Nanobody design against a Marivirga four helix bundle protein

The target is a four helix bundle protein from Marivirga, possibly one domain of a larger chain. The site spans two helical stretches and their adjoining loops.

Target sequence: MHKFQDLDIWKRGSDLGESVYNVSAHFPSEVKFGLTSQLRRSAVSIPSNISKGAGRNSNKEFNHILGMSLGSLAEVQTQIVLASKFKFITEKNKNQLVEEIEVLRRMMYSFHQKVFV

Starting nanobody: QVQLVESGGGSVQAGGSLRLSCAASGSTDSILSMGWFRQAPGKEREGVAALRTSDGSTYYANSVKGRFTVSLDNAKNTVYLQMNSLKPEDTALYYCAALTLWPGGRDNQGGFNYWGQGTQVTVSA

Computed backbone of the complex, before any changes:
Amino acid sequence: MHKFQDLDIWKRGSDLGESVYNVSAHFPSEVKFGLTSQLRRSAVSIPSNISKGAGRNSNKEFNHILGMSLGSLAEVQTQIVLASKFKFITEKNKNQLVEEIEVLRRMMYSFHQKVFV
Amino acid sequence: QVQLVESGGGSVQAGGSLRLSCAASGSTDSILSMGWFRQAPGKEREGVAALRTSDGSTYYANSVKGRFTVSLDNAKNTVYLQMNSLKPEDTALYYCAALTLWPGGRDNQGGFNYWGQGTQVTVSA
């Protein structure tokens, strides 16, 4: 519990989740139970899986759960790009989010590799 | 991150008009929407009007629809609230609010995460 809250990947993953909620708060109501809910679920999974993995005593299980967070991050990126194509967000806001997602992906990948070694 | 400064409050007689301004500064590129809230003494803060920056769409509380108009000057990052046909029940402290892409701010009430200090509007009968 205390250990995962000190992880930069958890802190940034949590912040990304809030950003996803903010940007999707004004998506059209007709996509509330489609794109909006899917995007928000994927975003919450990122920090949730990091905290779950940090609670494990096994590096193998930790790495497995971190891999799930990386998958959820790719899902969020895809859904943000789609939201921009649908004009639910501006291209500028999409680029801001994608830049943060790519930073977080590199950090998570680096952390994941260290645990394997 | 984002700072919001309201101006234009004051006292008017019923039927009068006022125009509120809210200048945004800081990381204004991240603003997704801006709006106006109000709070009368002893009452909860309520939404008045809002504007989405992506497409310019606007929202109004039923109590102000047809009387209040929200608008945005993108070049100045300033949102306005034109208040016409004012009534004594419009008396309140009016707050500017912004929703930003990034986390931050003090108060997430009403789905907005940055708030101004408020400007008083008083409408006499």
């Amino acid at each position: 519990m205390h250990k995962f809250q000190d992880l930069d990947i958890w802190k940034r993953g949590s912040d990304l989740g809030e950003s996803v909620y903010n940007v999707s708060a004004h998506f059209p109501s007709e996509v509330k139970f489609g794109l909006t809910s899917q995007l928000r679920r994927s975003a919450v999974s990122i920090p949730s899986n990091i905290s779950k993995g940090a609670g494990r005593n096994s590096n193998k299980e930790f790495n497995h759960i971190l891999g799930m967070s990386l998958g959820s991050l790719a899902e969020v990126q895809t859904q943000i790009v789609l939201a921009s194509k649908f004009k639910f967000i501006t291209e500028k806001n999409k680029n801001q989010l994608v830049e943060e997602i790519e930073v977080l992906r590199r950090m998570m990948y680096s952390f994941h590799q260290k645990v394997f070694v | 991150q984002v700072q919001l400064v309201e101006s234009g409050g004051g006292s008017v007689q019923a039927g009068g008009s006022l125009r509120l301004s809210c200048a945004a500064s800081g990381s204004t590129d991240s603003i997704l929407s801006m709006g106006w809230f109000r709070q009368a003494p002893g009452k909860e803060r309520e939404g008045v009007a809002a504007l989405r920056t992506s497409d310019g769409s606007t929202y109004y509380a039923n109590s102000v629809k047809g009387r209040f108009t929200v608008s945005l000057d993108n070049a100045k990052n300033t949102v306005y609230l034109q208040m016409n046909s004012l009534k004594p029940e419009d008396t309140a402290l009016y707050y500017c609010a912004a929703l930003t892409l990034w986390p931050g701010g003090r108060d997430n009430q009403g789905g907005f995460n940055y708030w101004g200090q408020g400007t008083q509007v008083t409408v006499s009968a």

Binding effects are estimated from modeled structures, and none has been tested experimentally. Numbering is sequential along each chain, not by antibody convention. Mutations are always in the nanobody, and each trial is compared with the baseline, the best design so far.

Initially, the nanobody's CDR3 residues L99 to P103 lie along the target helices, touching residues that include E18, S19, N22, V23 and Q96. In CDR1, L32 meets target N22 and V23, and in CDR2, R52 reaches target H26.

Trial 1, S54R with L101M, is predicted to bind far more weakly. S54 in CDR2 grazed target F88 and T90, while L101 rested on target V23, Q96 and L97. The variant cannot be placed reliably, so the cause is unclear, though arginine may be too bulky beside that loop.

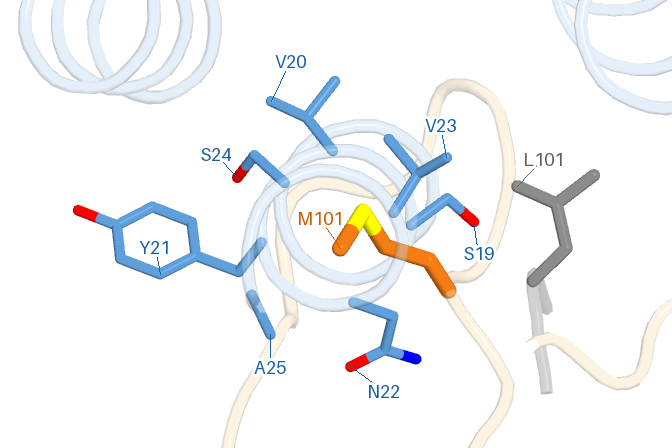
L101M laid onto the earlier pose near target S19, N22 and V23, with the old side chain gray, the new one orange and target residues blue. These views use one predicted model apiece and draw its polar contacts as dashes; a bond that most other predictions lack is treated as absent in the text.

Trial 2 pairs L32D with R52K and ranks far worse. No dependable pose emerges. Aspartate puts a charge where leucine met the hydrophobic target V23, and lysine may not reproduce arginine's hydrogen bond to the target H26 backbone.

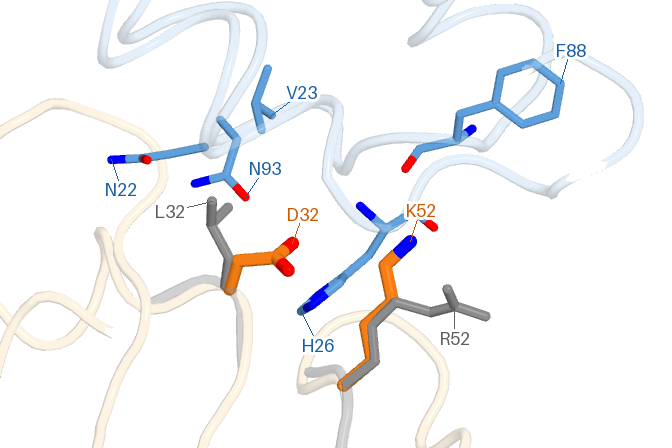
L32D and R52K laid onto the earlier pose near target N22, V23 and H26.

In trial 3, T100N with L101M is predicted to boost binding. N100 keeps threonine's backbone hydrogen bond to target N22. M101 retains the backbone bond to target S19, adds one to N22, and trades L97 for N93 while staying on V23 and Q96. Nanobody D29 gains hydrogen bonds to target N93 and Q96. Flexible methionine may help the loops settle, but neither mutation is isolated. Both enter the baseline.

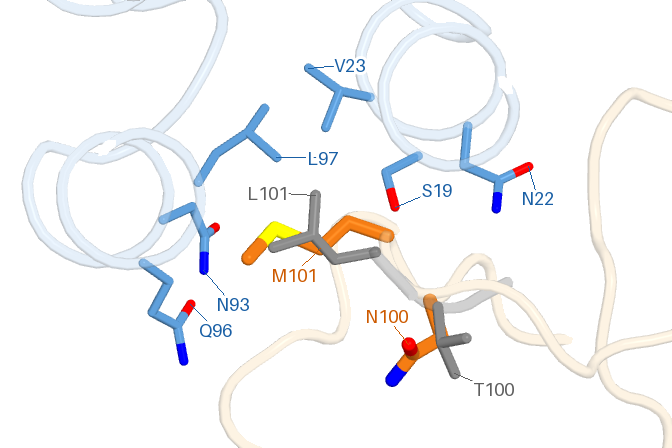
T100N and L101M with target S19, N22, V23, N93 and Q96.

Trial 4, L32I with L99I, ranks about the same. I32 keeps target V23 but loses N93, and I99 in CDR3 touches target N22 and H26 as leucine did. Nanobody D29 exchanges its bond to target Q96 for a salt bridge with K92. Similarly sized aliphatic residues seem acceptable here, and the baseline stands.

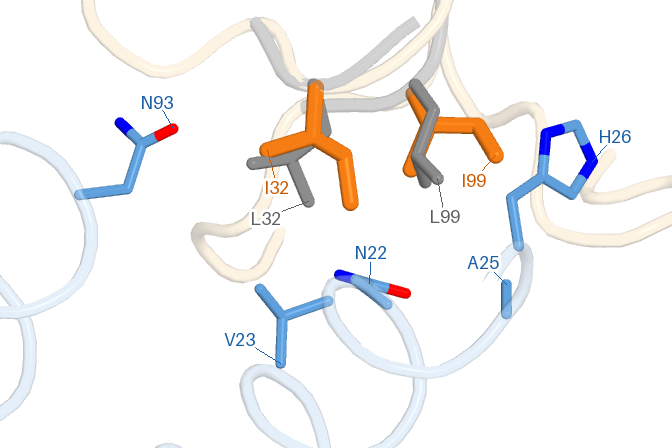
L32I and L99I with target N22, V23, H26 and N93.

Trial 5 introduces M101I and W102R, giving a far poorer predicted binder. I101 still touches target V23 but loses the backbone bond to S19. W102 covered target Q96, L97 and E100, whereas arginine only skims S19 and N22. Losing that broad aromatic surface plausibly hurts, and no salt bridge to E100 compensates.

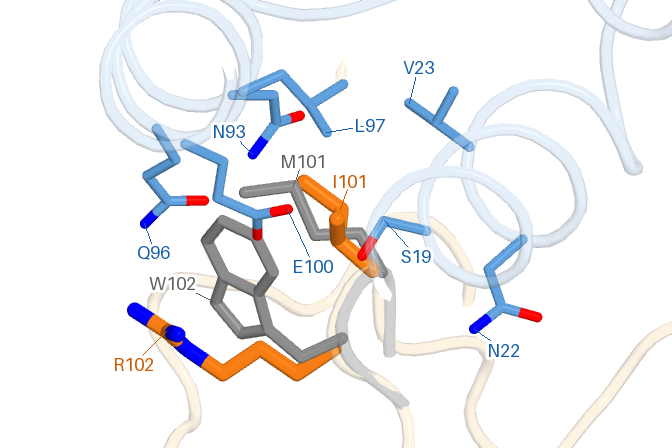
M101I and W102R with target S19, N22, Q96, L97 and E100.

With L32F and P103S, trial 6 is far inferior by the score. The modeled pose becomes unreliable. Phenylalanine may crowd leucine's place against target V23 and N93, while serine removes the rigid ring that rested on target D15 and E18.

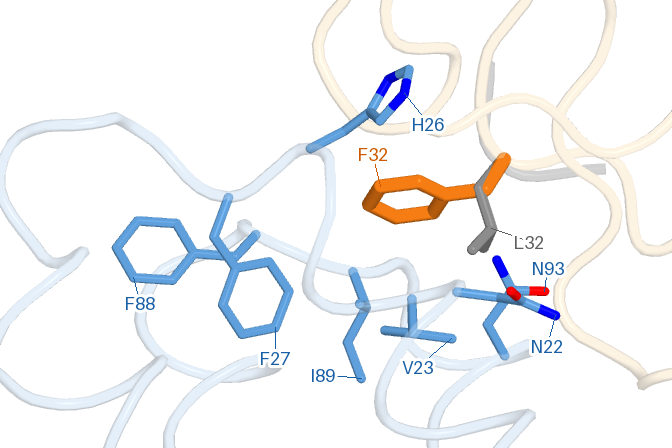
L32F with target N22, V23, H26 and N93.

Trial 7, R52N with P103H, is predicted to diminish binding sharply. Arginine bonded to the target H26 backbone and lay against P28, but the shorter asparagine hardly reaches H26. H103 keeps proline's contacts and adds a backbone bond to target S19. Lost reach at position 52 is therefore the more visible explanation.

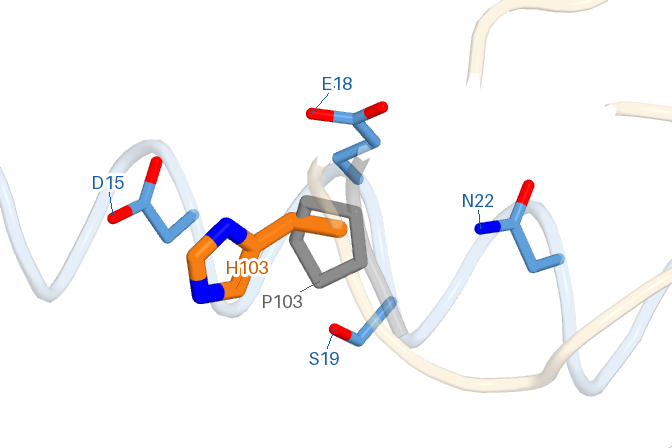
P103H with target D15, E18, S19 and N22.

Trial 8 combines P103K and F112R in CDR3 and ranks much worse. Lysine might seem suited to the acidic target D15 and E18, yet no credible pose forms. Loss of proline's stiffness, or of phenylalanine's ring against target H26, could be responsible.

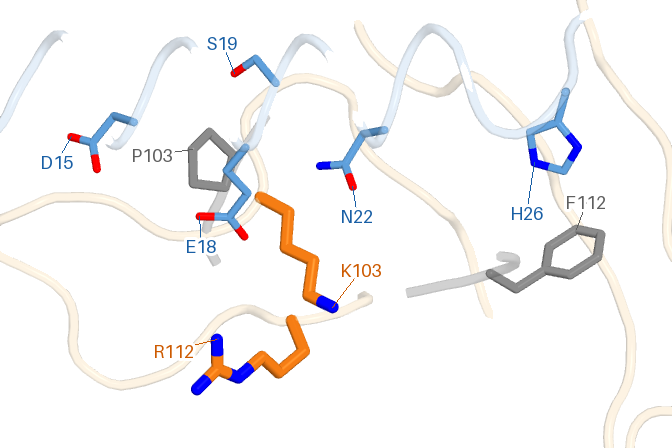
P103K and F112R with target D15, E18 and H26.

In trial 9, I31L with G111R is predicted to bind more weakly. Position 31 in CDR1 loses its faint contact with target N93. In CDR3, R111 touches target A25 and bonds to its backbone, where glycine only brushed it. However, nanobody D29 and L32 release target N93, and S54 loses its bond to K87, which may outweigh the gain.

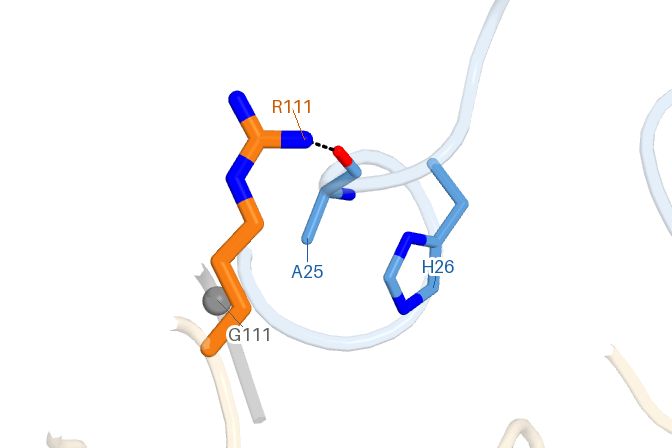
G111R with target A25 and H26.

Trial 10, S33Q with M101R, is a much poorer predicted binder. Its placement is uncertain. Glutamine lengthens the small CDR1 side chain that hydrogen bonded to target H26, and arginine brings charge to methionine's spot against target V23. Either could disrupt the fit.

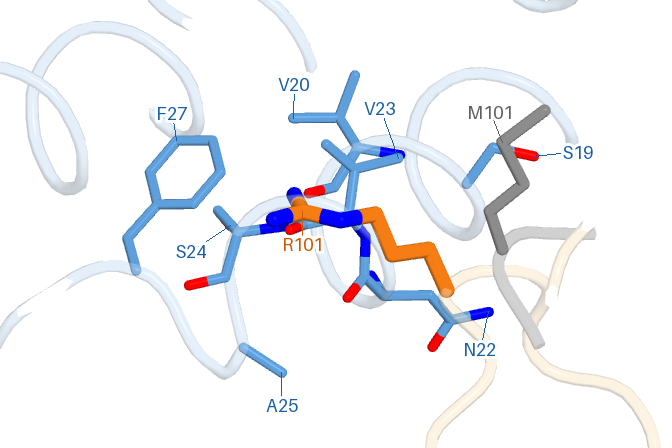
M101R laid onto the earlier pose near target S19, N22 and V23.

Trial 11 makes S54A and D107N, and the variant is predicted to bind more tightly. Alanine gives up serine's hydrogen bonds to the backbone of target K87 and F88 but stays against I89, a reasonable partner for a methyl group. Position 107 in CDR3 has no lasting target contact before or after losing its charge. The contacts do not explain the gain. Both mutations join the baseline.

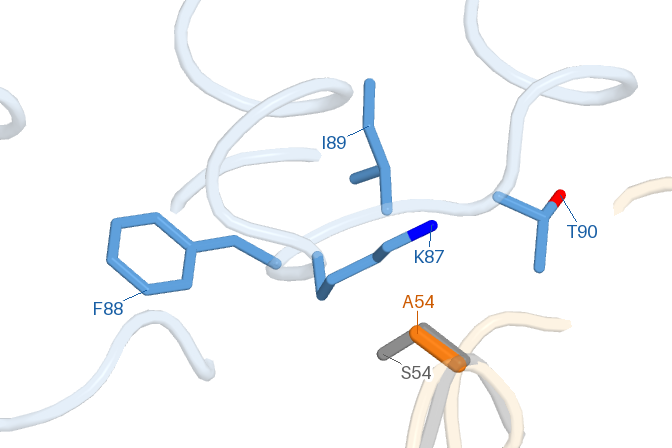
S54A with target K87, F88, I89 and T90.

Trial 12, S33G with F112M, ranks far worse. The model finds no settled pose. Both original side chains touched target H26, so removing the hydroxyl and the aromatic ring together probably leaves that histidine poorly held.

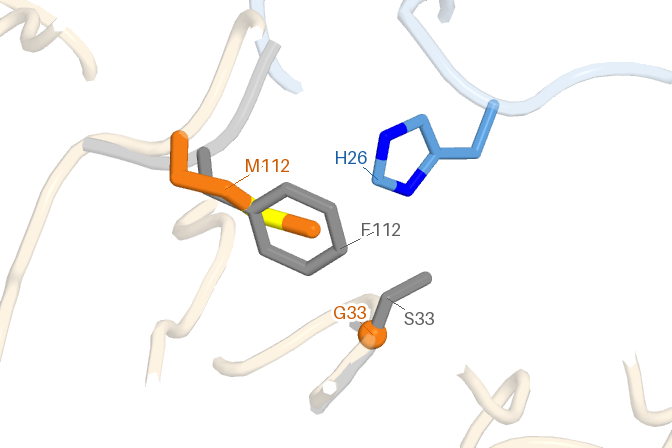
S33G and F112M laid onto the earlier pose beside target H26.

For trial 13, L32W with N113K is predicted to diminish binding greatly. N113 in CDR3 only grazed target N22, whereas L32 sat against V23 and N93. With no trustworthy pose the cause is uncertain, but tryptophan, like phenylalanine, may be too large at position 32.

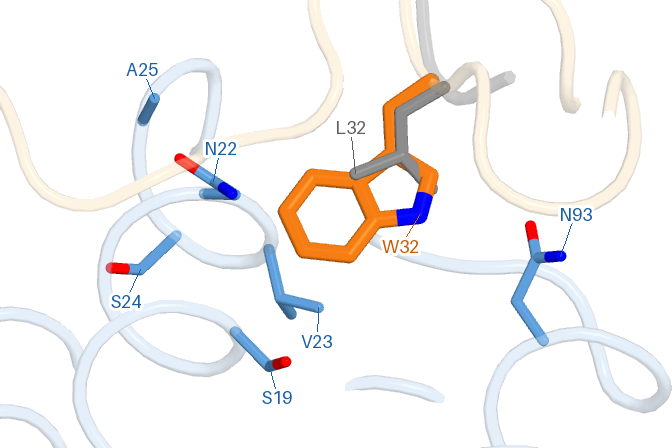
L32W laid onto the earlier pose near target N22, V23 and N93.

Trial 14, D55Q with G104R, is far inferior by the score. In CDR2, Q55 turns a marginal contact with target K87 into packing and a bond to its backbone. R104 loses glycine's backbone bond to target E18, and nanobody W102 and G110 lose theirs to N22 and H26. This suggests that CDR3 needs glycine's compactness or flexibility here.

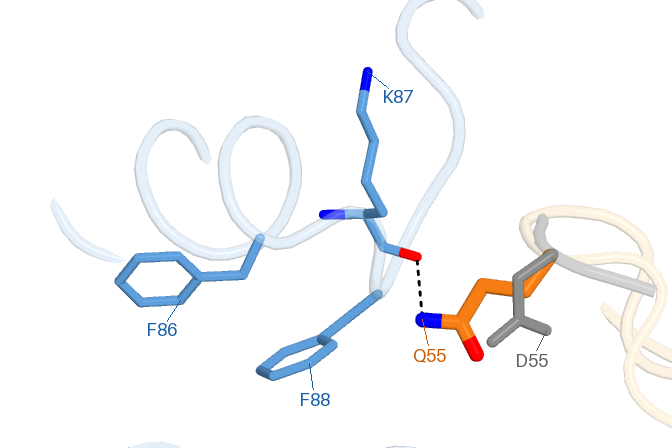
D55Q with target F86, K87 and F88.

Trial 15 pairs S33I with the reversion M101L and is predicted to bind much more weakly. I33 touches target H26 but cannot offer serine's side-chain hydrogen bond. L101 keeps the backbone bonds to target S19 and N22 and trades N93 for L97. Nanobody L99 also leaves H26, so disturbance around the histidine is a plausible cause.

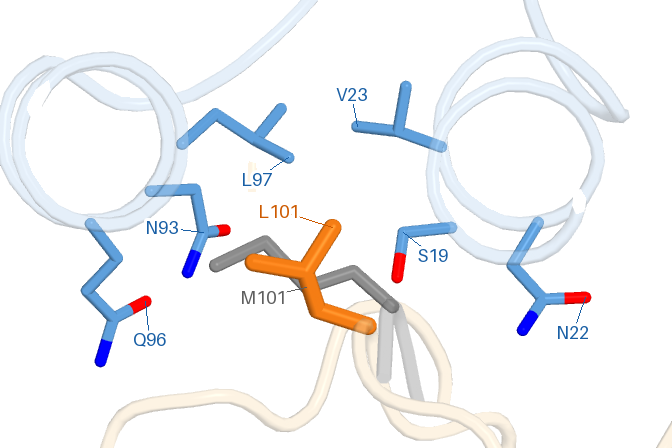
M101L with target S19, N22, V23, Q96 and L97.

In trial 16, S30F with F112L ranks far worse. F30 in CDR1 lies against target K92 and Q96, where serine made little contact. L112 fails to hold target H26, and nanobody R52 loses P28. The added surface apparently cannot replace the ring beside the histidine.

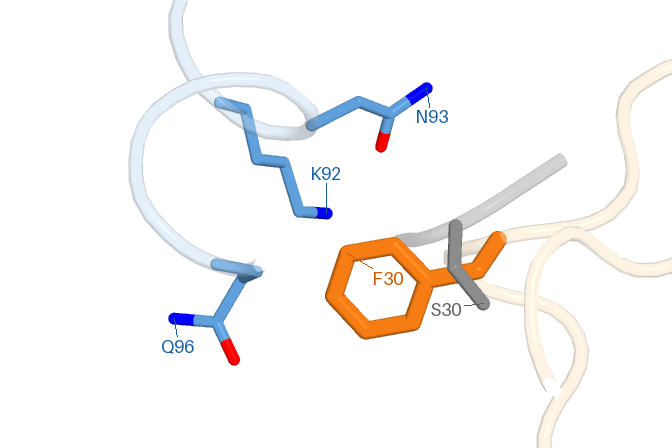
S30F with target K92, N93 and Q96.

Trial 17, S33L with G110P, gives a far poorer predicted binder. Leucine touches target H26 without serine's hydrogen bond. Proline, which has no backbone NH and restricts the CDR3 loop, loses glycine's backbone bond to the same residue. Both changes remove polar anchoring at H26, which likely explains the drop.

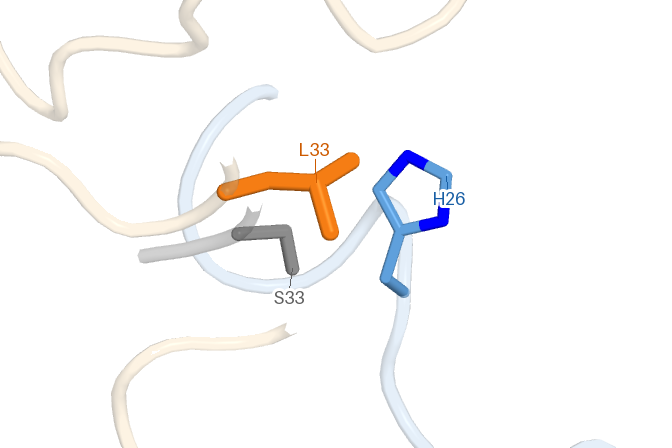
S33L with target H26.

Trial 18, R52G with F112L, is predicted to bind far more weakly. No reliable pose remains. Glycine removes the side chain that reached target H26 and P28, and leucine again replaces the ring against H26, probably stripping support from that loop.

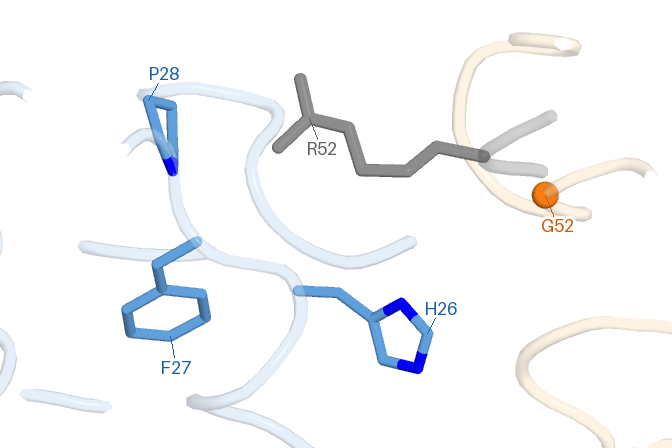
R52G with target H26, F27 and P28.

The best design comes from trial 11 and carries S54A, T100N, L101M and D107N. It ranks far better than the start, with a confidently modeled interface.

Final nanobody: QVQLVESGGGSVQAGGSLRLSCAASGSTDSILSMGWFRQAPGKEREGVAALRTADGSTYYANSVKGRFTVSLDNAKNTVYLQMNSLKPEDTALYYCAALNMWPGGRNNQGGFNYWGQGTQVTVSA

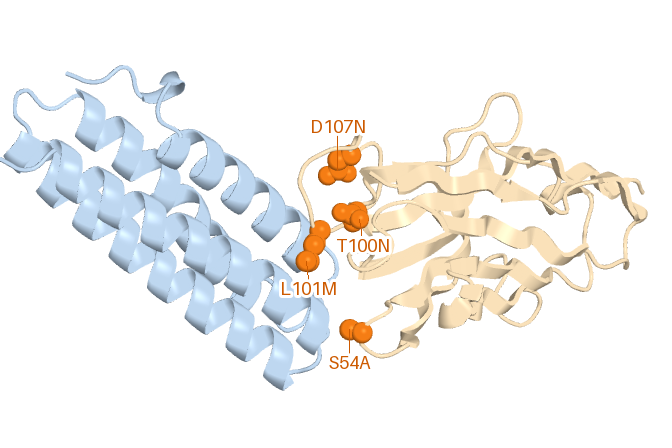
The final complex, with the target pale blue, the nanobody pale orange and side chains that differ from the start as orange spheres.

Because mutations came in pairs, preferences at single positions are inferences. The predictions favor surrounding target H26 with a small hydrogen-bonding serine at nanobody position 33, a long arginine at 52, an aromatic ring at 112 and glycine at 110. Every trial altering one of these ranks far worse.

Along the helices, they favor CDR3 backbone bonds to target E18, S19 and N22, with N100 preceding a flexible, hydrophobic M101 against target V23. Broad W102 covers target Q96, L97 and E100, followed by compact P103 and G104. Leucine or isoleucine suits positions 32 and 99, and the best design has a small alanine at 54 against target I89 and a neutral asparagine at 107.

The predictions argue against charged or aromatic residues at 32, arginine or lysine within positions 101 to 104, and extra contacts at the rim that come at the expense of the hold on target H26 and the helices.